Designing a minibinder against a bacterial monooxygenase

The target is a monooxygenase from Pseudomonadota, or possibly one domain of it. The site spans two helices, the loops beside them and parts of neighboring strands. The binder has 78 residues, forming three helices and a short tail.

Target sequence: MFIAIVQIPMPGQRTKEQAISGAMNTAPQYLGMKGLLRKDYLNSDEGGGGIYQWESRAAAEAWYNDDWWQMMESRYGVRPTLTFYDSFFTVDNLAGTCLIDGEPVKSGS

Starting binder: GPPTLPELFVLRKEAFARVDELEAQGAPKAERSAAKKERTSVGRAVYASAKAWVQSAGGDEERQERASAVYDNVDFED

Predicted structure:
Amino acid sequence: MFIAIVQIPMPGQRTKEQAISGAMNTAPQYLGMKGLLRKDYLNSDEGGGGIYQWESRAAAEAWYNDDWWQMMESRYGVRPTLTFYDSFFTVDNLAGTCLIDGEPVKSGS
Amino acid sequence: GPPTLPELFVLRKEAFARVDELEAQGAPKAERSAAKKERTSVGRAVYASAKAWVQSAGGDEERQERASAVYDNVDFED
């Protein structure tokens, strides 16, 4: 699994209601997006951002293109940070299993 | 003088709408590119003015009130 972490410095923190309203405006473009497994919208008094779970590096790199960087700077007035991580192992308590490269670990394999 | 923060909120809304309008019309690339540059320039001005205003607050309650007011006028989408 491939993880992208985006951090955006912002002038103070959104209220919960503002954060949800903002997320609802962009959620349709992510819902059902090919190659995106999950996005968590982040909010803090030091900034906002997102944690994205991608199927692959190629899927992520296709999203974080020049148009994305231009749009982000125009919206926020500041360039975000973007950091990529390989996630080779996952503990998924909602599914009740561990994952290796996104695949459930089989007992006795 | 330089634009006030309320004036910048209006300019930002107009700059975003202008890009959307030109894209919907299929306007020439040069015209779309110029509008996108203006949108980014206004976005930077909004950020700088909003940050200064929020950070000049005399205490935490006022800082939070100013931040909330910024976010009522600007939709920071990801």

Nothing here is tested at the bench: all structures and effects on binding are computed. Each step alters the parent sequence, the best design so far, and is judged against it.

1. What does S68T do in the binder's third helix? Predicted binding is essentially unchanged. Ser68 hydrogen-bonds to the target's Gln18 through both backbone and side chain, while threonine keeps only the backbone bond. The side-chain bond seems dispensable here, but nothing is gained, so serine stays.

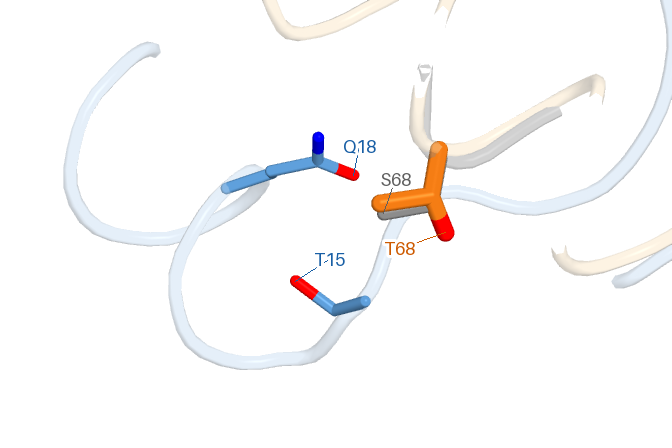
S68T near the target's Thr15 and Gln18, with the old side chain in gray, the new one in orange and target residues in blue. Each close-up shows one of several predicted models, with close polar atoms joined by dashes; only those that persist from model to model count as bonds in the text.

2. What about R12S in the first helix together with G43L in the second? Predicted affinity decreases sharply. In the parent sequence, Arg12 hydrogen-bonds to the backbone of the target's Arg75, and Gly43 grazes the target's Ser74, Tyr76 and Gly77. The variant has no reliable pose, so a lost bond or crowding by leucine can only be guessed at. Neither change is kept.

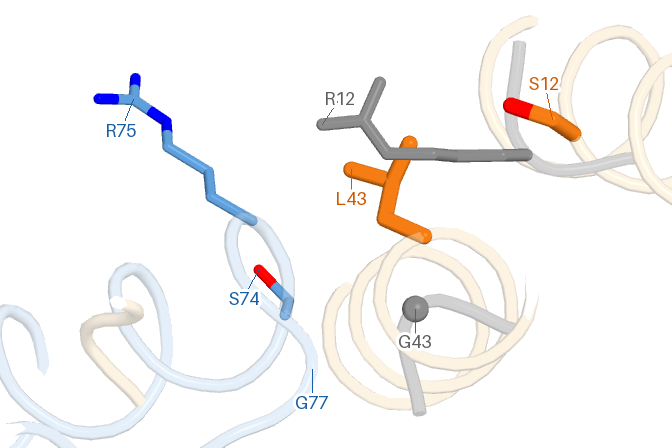
G43L and R12S, laid onto the parent's pose, with the target's Ser74, Arg75 and Gly77.

3. How does D78E, at the tip of the tail, fare? It comes out about level in the prediction. The backbone of Asp78 hydrogen-bonds to the target's Tyr30, Lys39 and Tyr76, whereas the longer glutamate only brushes the target's Thr26. The contacts do not explain why losing those bonds costs so little. Aspartate remains.

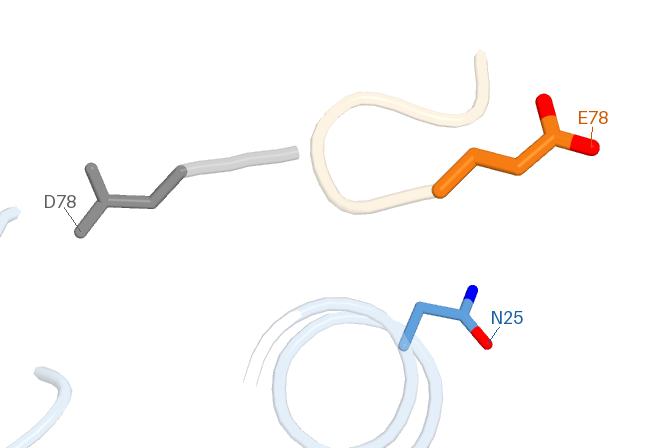
D78E, with the old binder laid onto the new pose, near the target's Asn25.

4. And E77Y, one residue earlier? Predicted affinity increases. Glu77 forms a salt bridge with the target's Arg75. Tyrosine gives that up but still rests against the target's Thr26 and Arg75, extends the packing to Gly22 and Asn25, and adds hydrogen bonds to Asn25 and Arg75. A broad ring plausibly suits this surface better than an exposed charge does. E77Y enters the parent sequence.

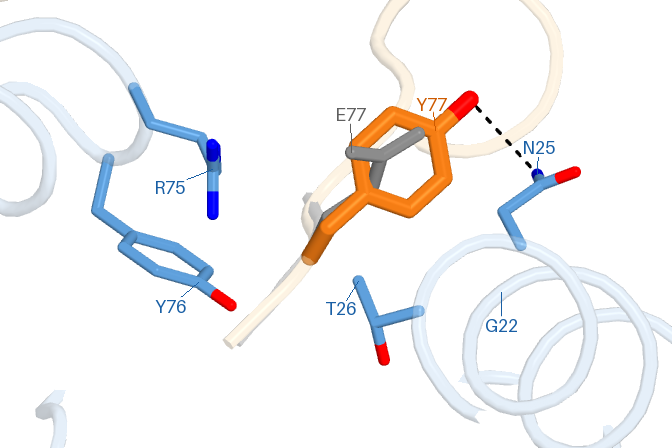
E77Y with the target's Gly22, Asn25, Thr26, Arg75 and Tyr76.

5. What follows from Y71R in the third helix? The variant comes out far behind in the prediction. Tyr71 lies along the target's loop at Met10, Gly12, Gln13 and Arg14, hydrogen-bonding to the Gly12 backbone. Arginine loses that bond, packs against only Met10 and Arg14, and brings a positive charge close to Arg14. Poorer fit and repulsion probably both count, and tyrosine stays.

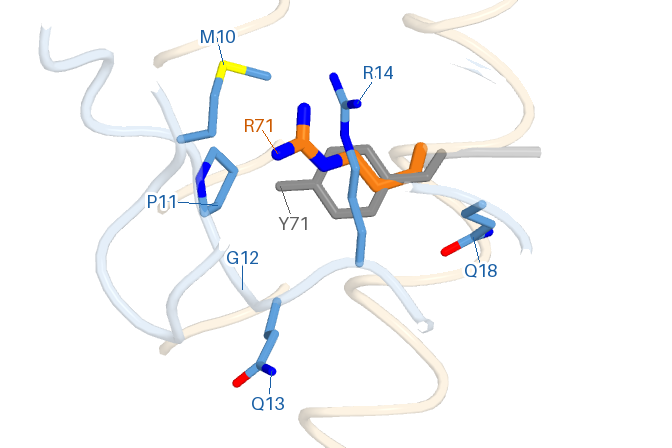
Y71R beside the target's Met10 through Arg14, and Gln18.

6. Does R39K, in the second helix, make a difference? Yes, predicted binding is reduced. Arg39 packs against the target's Ser74 and hydrogen-bonds to it, while lysine keeps the charge and packing without the bond. The binder's Phe16, Lys36 and Thr40 also lose contacts along that target helix, although its Asp78 gains a bond to the target's Tyr52. Positive charge alone seems insufficient, and the change is dropped.

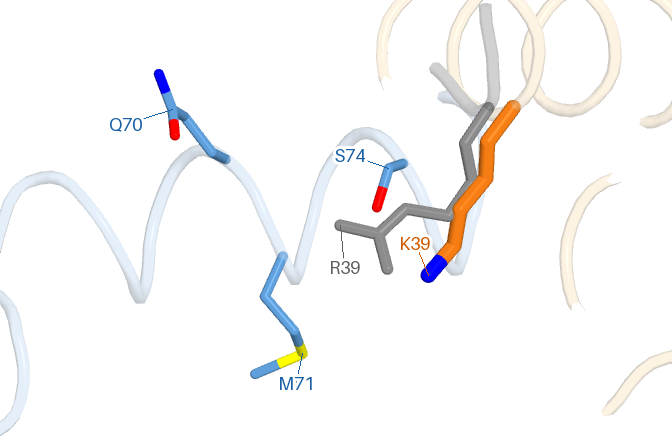
R39K with the target's Gln70, Met71 and Ser74.

7. What if the same position takes R39E? Predicted affinity decreases. Glutamate preserves both the packing and the hydrogen bond at the target's Ser74, so that bond cannot account for both results. The binder's Tyr71 loses contact with the target's Met10, but the cause is unclear. Arginine, perhaps favored for its reach and shape, is retained.

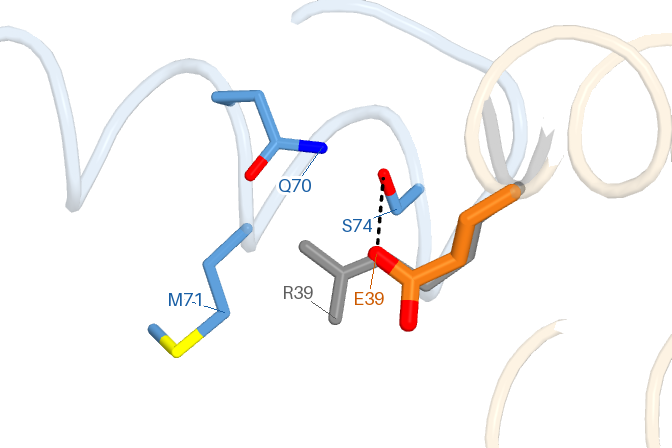
R39E with the target's Gln70, Met71 and Ser74.

8. How does R12S do by itself? Predicted binding is greatly reduced. Serine makes no lasting target contact, so the bond to the target's Arg75 backbone disappears. The binder's Arg44 also leaves the target's Gly77, and its Thr40 trades packing for a hydrogen bond at Ser74. Arginine's length appears necessary to bridge the gap, and it stays. This change alone could account for step 2, leaving G43L unjudged.

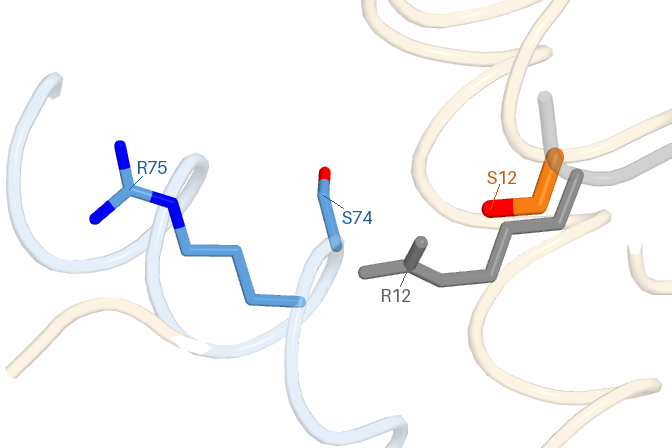
R12S with the target's Ser74 and Arg75.

9. What comes of V74L, late in the third helix? It comes out ahead in the prediction. Valine just grazes the target's Arg75, while leucine lightly touches Met10 and Tyr76 as well. The longer nonpolar chain may fill spare room, but the contacts explain little, since others vanish, including the bond from the binder's Arg39 to the target's Ser74. V74L is carried forward.

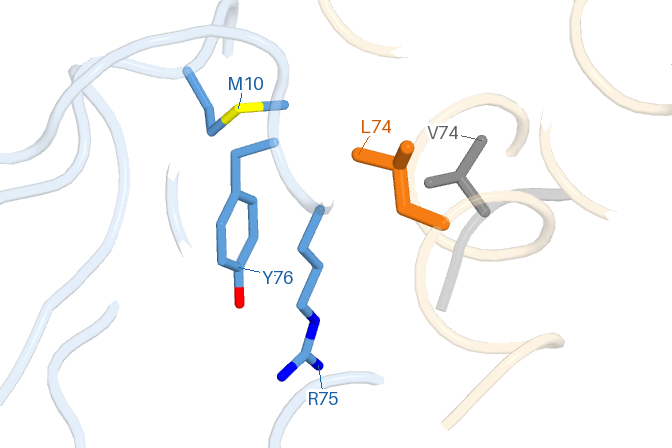
V74L with the target's Met10, Arg75 and Tyr76.

10. What happens with Y47V in the second helix plus Y71L in the third? Predicted affinity decreases steeply. Tyr47 hydrogen-bonds to the backbone of the target's Pro9 and packs against its Met10, Gly77 and Val78; valine reaches only Gly77. Leucine at 71 keeps some packing but loses the target's Gln13 and the Gly12 bond. Both substitutes lack a ring and a hydroxyl, though their shares of the loss cannot be separated. Both tyrosines remain.

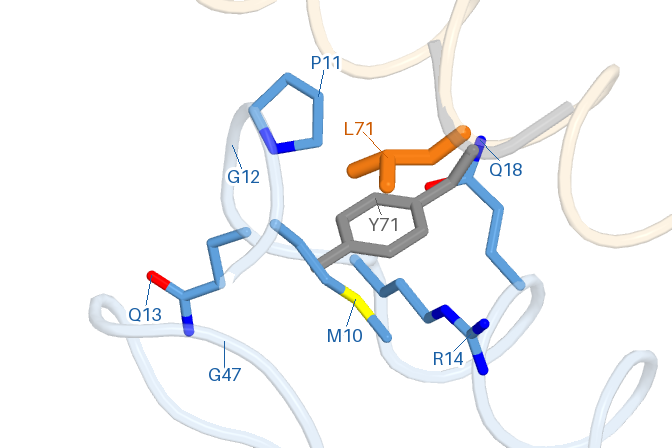
Y71L with the target's Met10 through Arg14, Gln18 and Gly47.

11. Where does Y47K lead? Predicted binding is severely reduced. No dependable pose emerges, so lysine's contacts are unknown. Tyrosine occupies a largely nonpolar patch formed by the target's Met10, Gly77 and Val78, where a flexible, charged chain would likely be a poor substitute. The parent sequence stands.

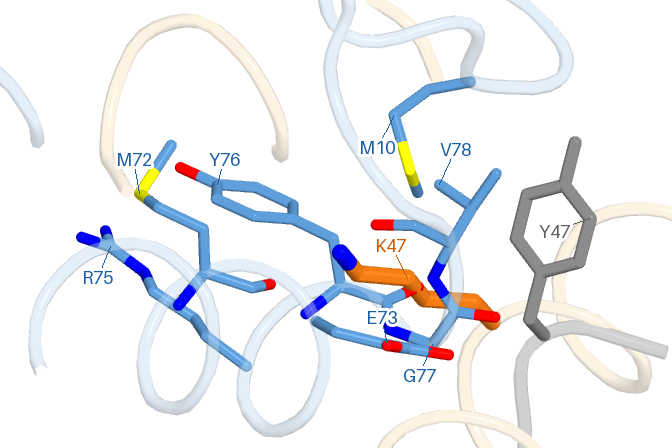
Y47K, laid onto the parent's pose, with the target's Met10, Met72, Glu73 and Arg75 through Val78.

12. How about A52E in the second helix with D75G at the start of the tail? Predicted binding is improved. Position 52 has no steady target contact either way. Asp75 forms a salt bridge with the target's Arg14, whereas glycine only skims Arg14 and Tyr76. Glycine's flexibility may help the tail settle, since the binder's Asp78 now pairs with that arginine, but neither change is tested alone. Both join the parent sequence.

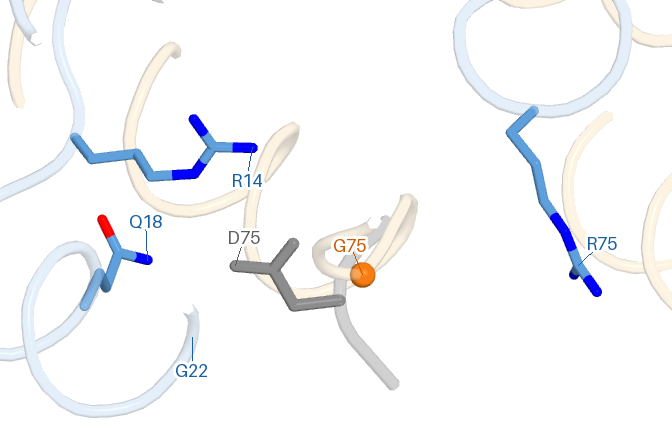
D75G with the target's Arg14, Gln18, Gly22 and Arg75.

13. What results from S68N in the third helix and F76W in the tail? The pair falls far behind in the prediction. Asparagine keeps only the backbone bond to the target's Gln18. Phe76 nestles among the target's Arg14, Gly22, Ala23, Thr26 and Tyr41, while tryptophan lies against Met10 and Tyr76 instead. The larger ring may not fit the same pocket, though asparagine could also contribute. Neither is adopted.

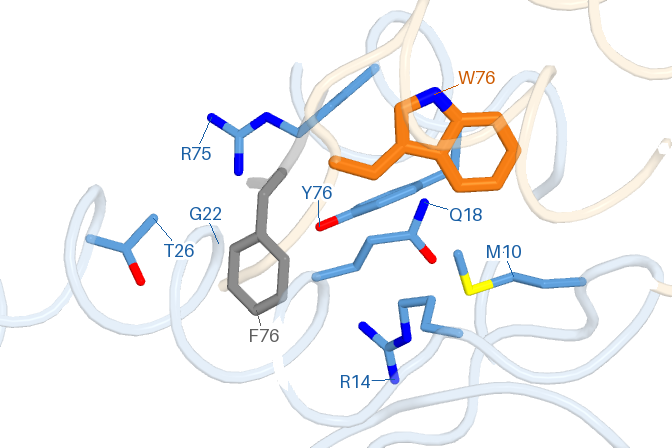
F76W with the target's Met10, Arg14, Gln18, Gly22, Thr26, Arg75 and Tyr76.

14. What do R44Y in the second helix and D78S in the tail bring? A large decrease in predicted affinity. Tyrosine gives up Arg44's salt bridge with the target's Glu73 and meets its Val78 and Arg79. Serine makes no stable contact, forfeiting Asp78's salt bridge with the target's Arg14 and its bonds to Thr26, Tyr30, Lys39 and Tyr76. The pose shifts, and the binder's Arg12 loses its bond too. Either lost charge pair could be responsible, and both changes are discarded.

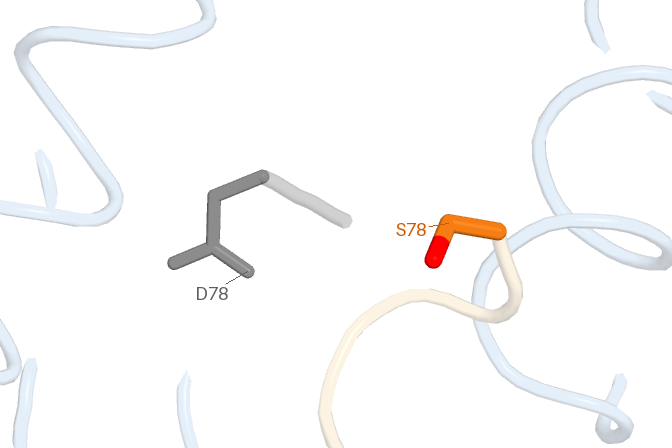
D78S, with the old binder laid onto the new pose and no target residue near enough to draw.

15. How do Q64L and S68V, both in the third helix, turn out? Predicted binding is much reduced. Gln64 has no steady contact, and leucine merely brushes the target's Gln13. Valine loses serine's side-chain bond to the target's Gln18, but so does threonine in step 1, without penalty. The binder's Tyr71 and Asp78 lose contacts with the target's Gly12 and Lys39, respectively, yet the size of the drop remains poorly explained. The pair is not kept.

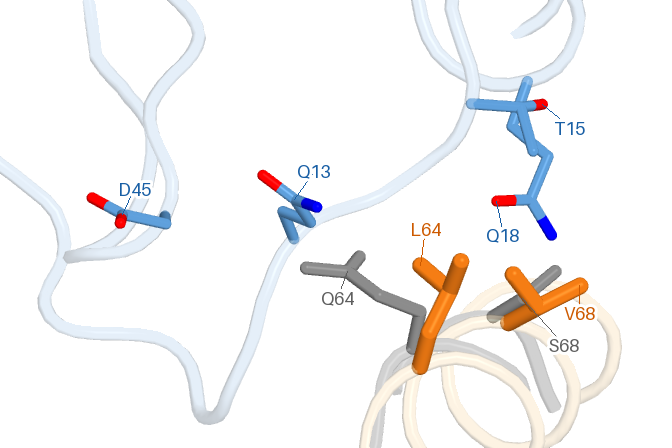
S68V and Q64L with the target's Gln13, Thr15, Gln18 and Asp45.

16. What does Y71D do? Predicted affinity decreases markedly. Aspartate forms a salt bridge with the target's Arg14 and touches Gln18, but gives up the packing against Met10, Gly12 and Gln13 and the Gly12 bond. Since either charge fares badly here, tyrosine's ring and hydroxyl probably matter more than electrostatics. Tyrosine stays.

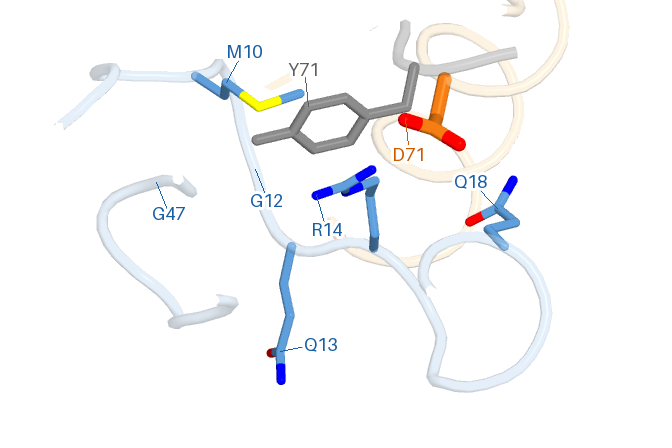
Y71D with the target's Met10, Gly12, Gln13, Arg14, Gln18 and Gly47.

The best design is the one from step 12, carrying A52E, V74L, D75G and E77Y. It comes out far ahead of the start in the prediction, with a confidently modelled interface.

Final binder: GPPTLPELFVLRKEAFARVDELEAQGAPKAERSAAKKERTSVGRAVYASAKEWVQSAGGDEERQERASAVYDNLGFYD

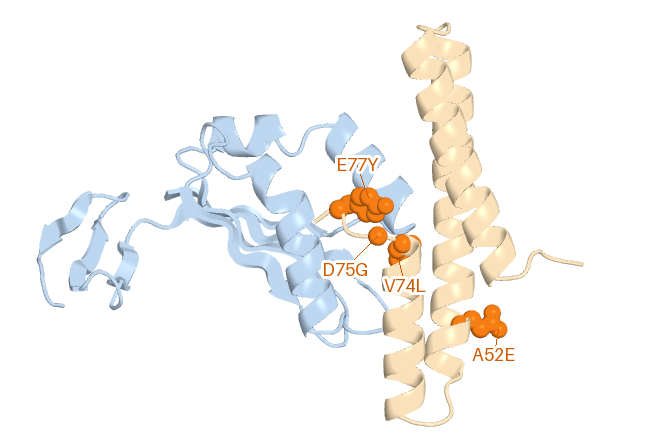
The final complex, with the target in pale blue, the binder in pale orange and side chains that differ from the start as orange spheres.

What does this target want from a binder? The predictions favor tyrosines at binder positions 47 and 71, each packing near the target's Met10 and hydrogen-bonding to nearby backbone. They favor arginine at 12, reaching the target's Arg75 backbone, and at 39, against its Ser74. Leucine is preferred to valine at 74, and tyrosine to glutamate at 77, where the ring finally rests on the target's Arg75 and Tyr76.

Paired changes give weaker support for the binder's Arg44 opposite the target's Glu73, for Gly75 with Glu52, for Phe76 in its pocket, and for an acidic residue at 78. Serine or threonine serves at 68. The predictions argue against putting a charge in place of Tyr47 or Tyr71, shortening Arg12 or replacing Arg39, and they warn that a new salt bridge need not repay lost aromatic packing.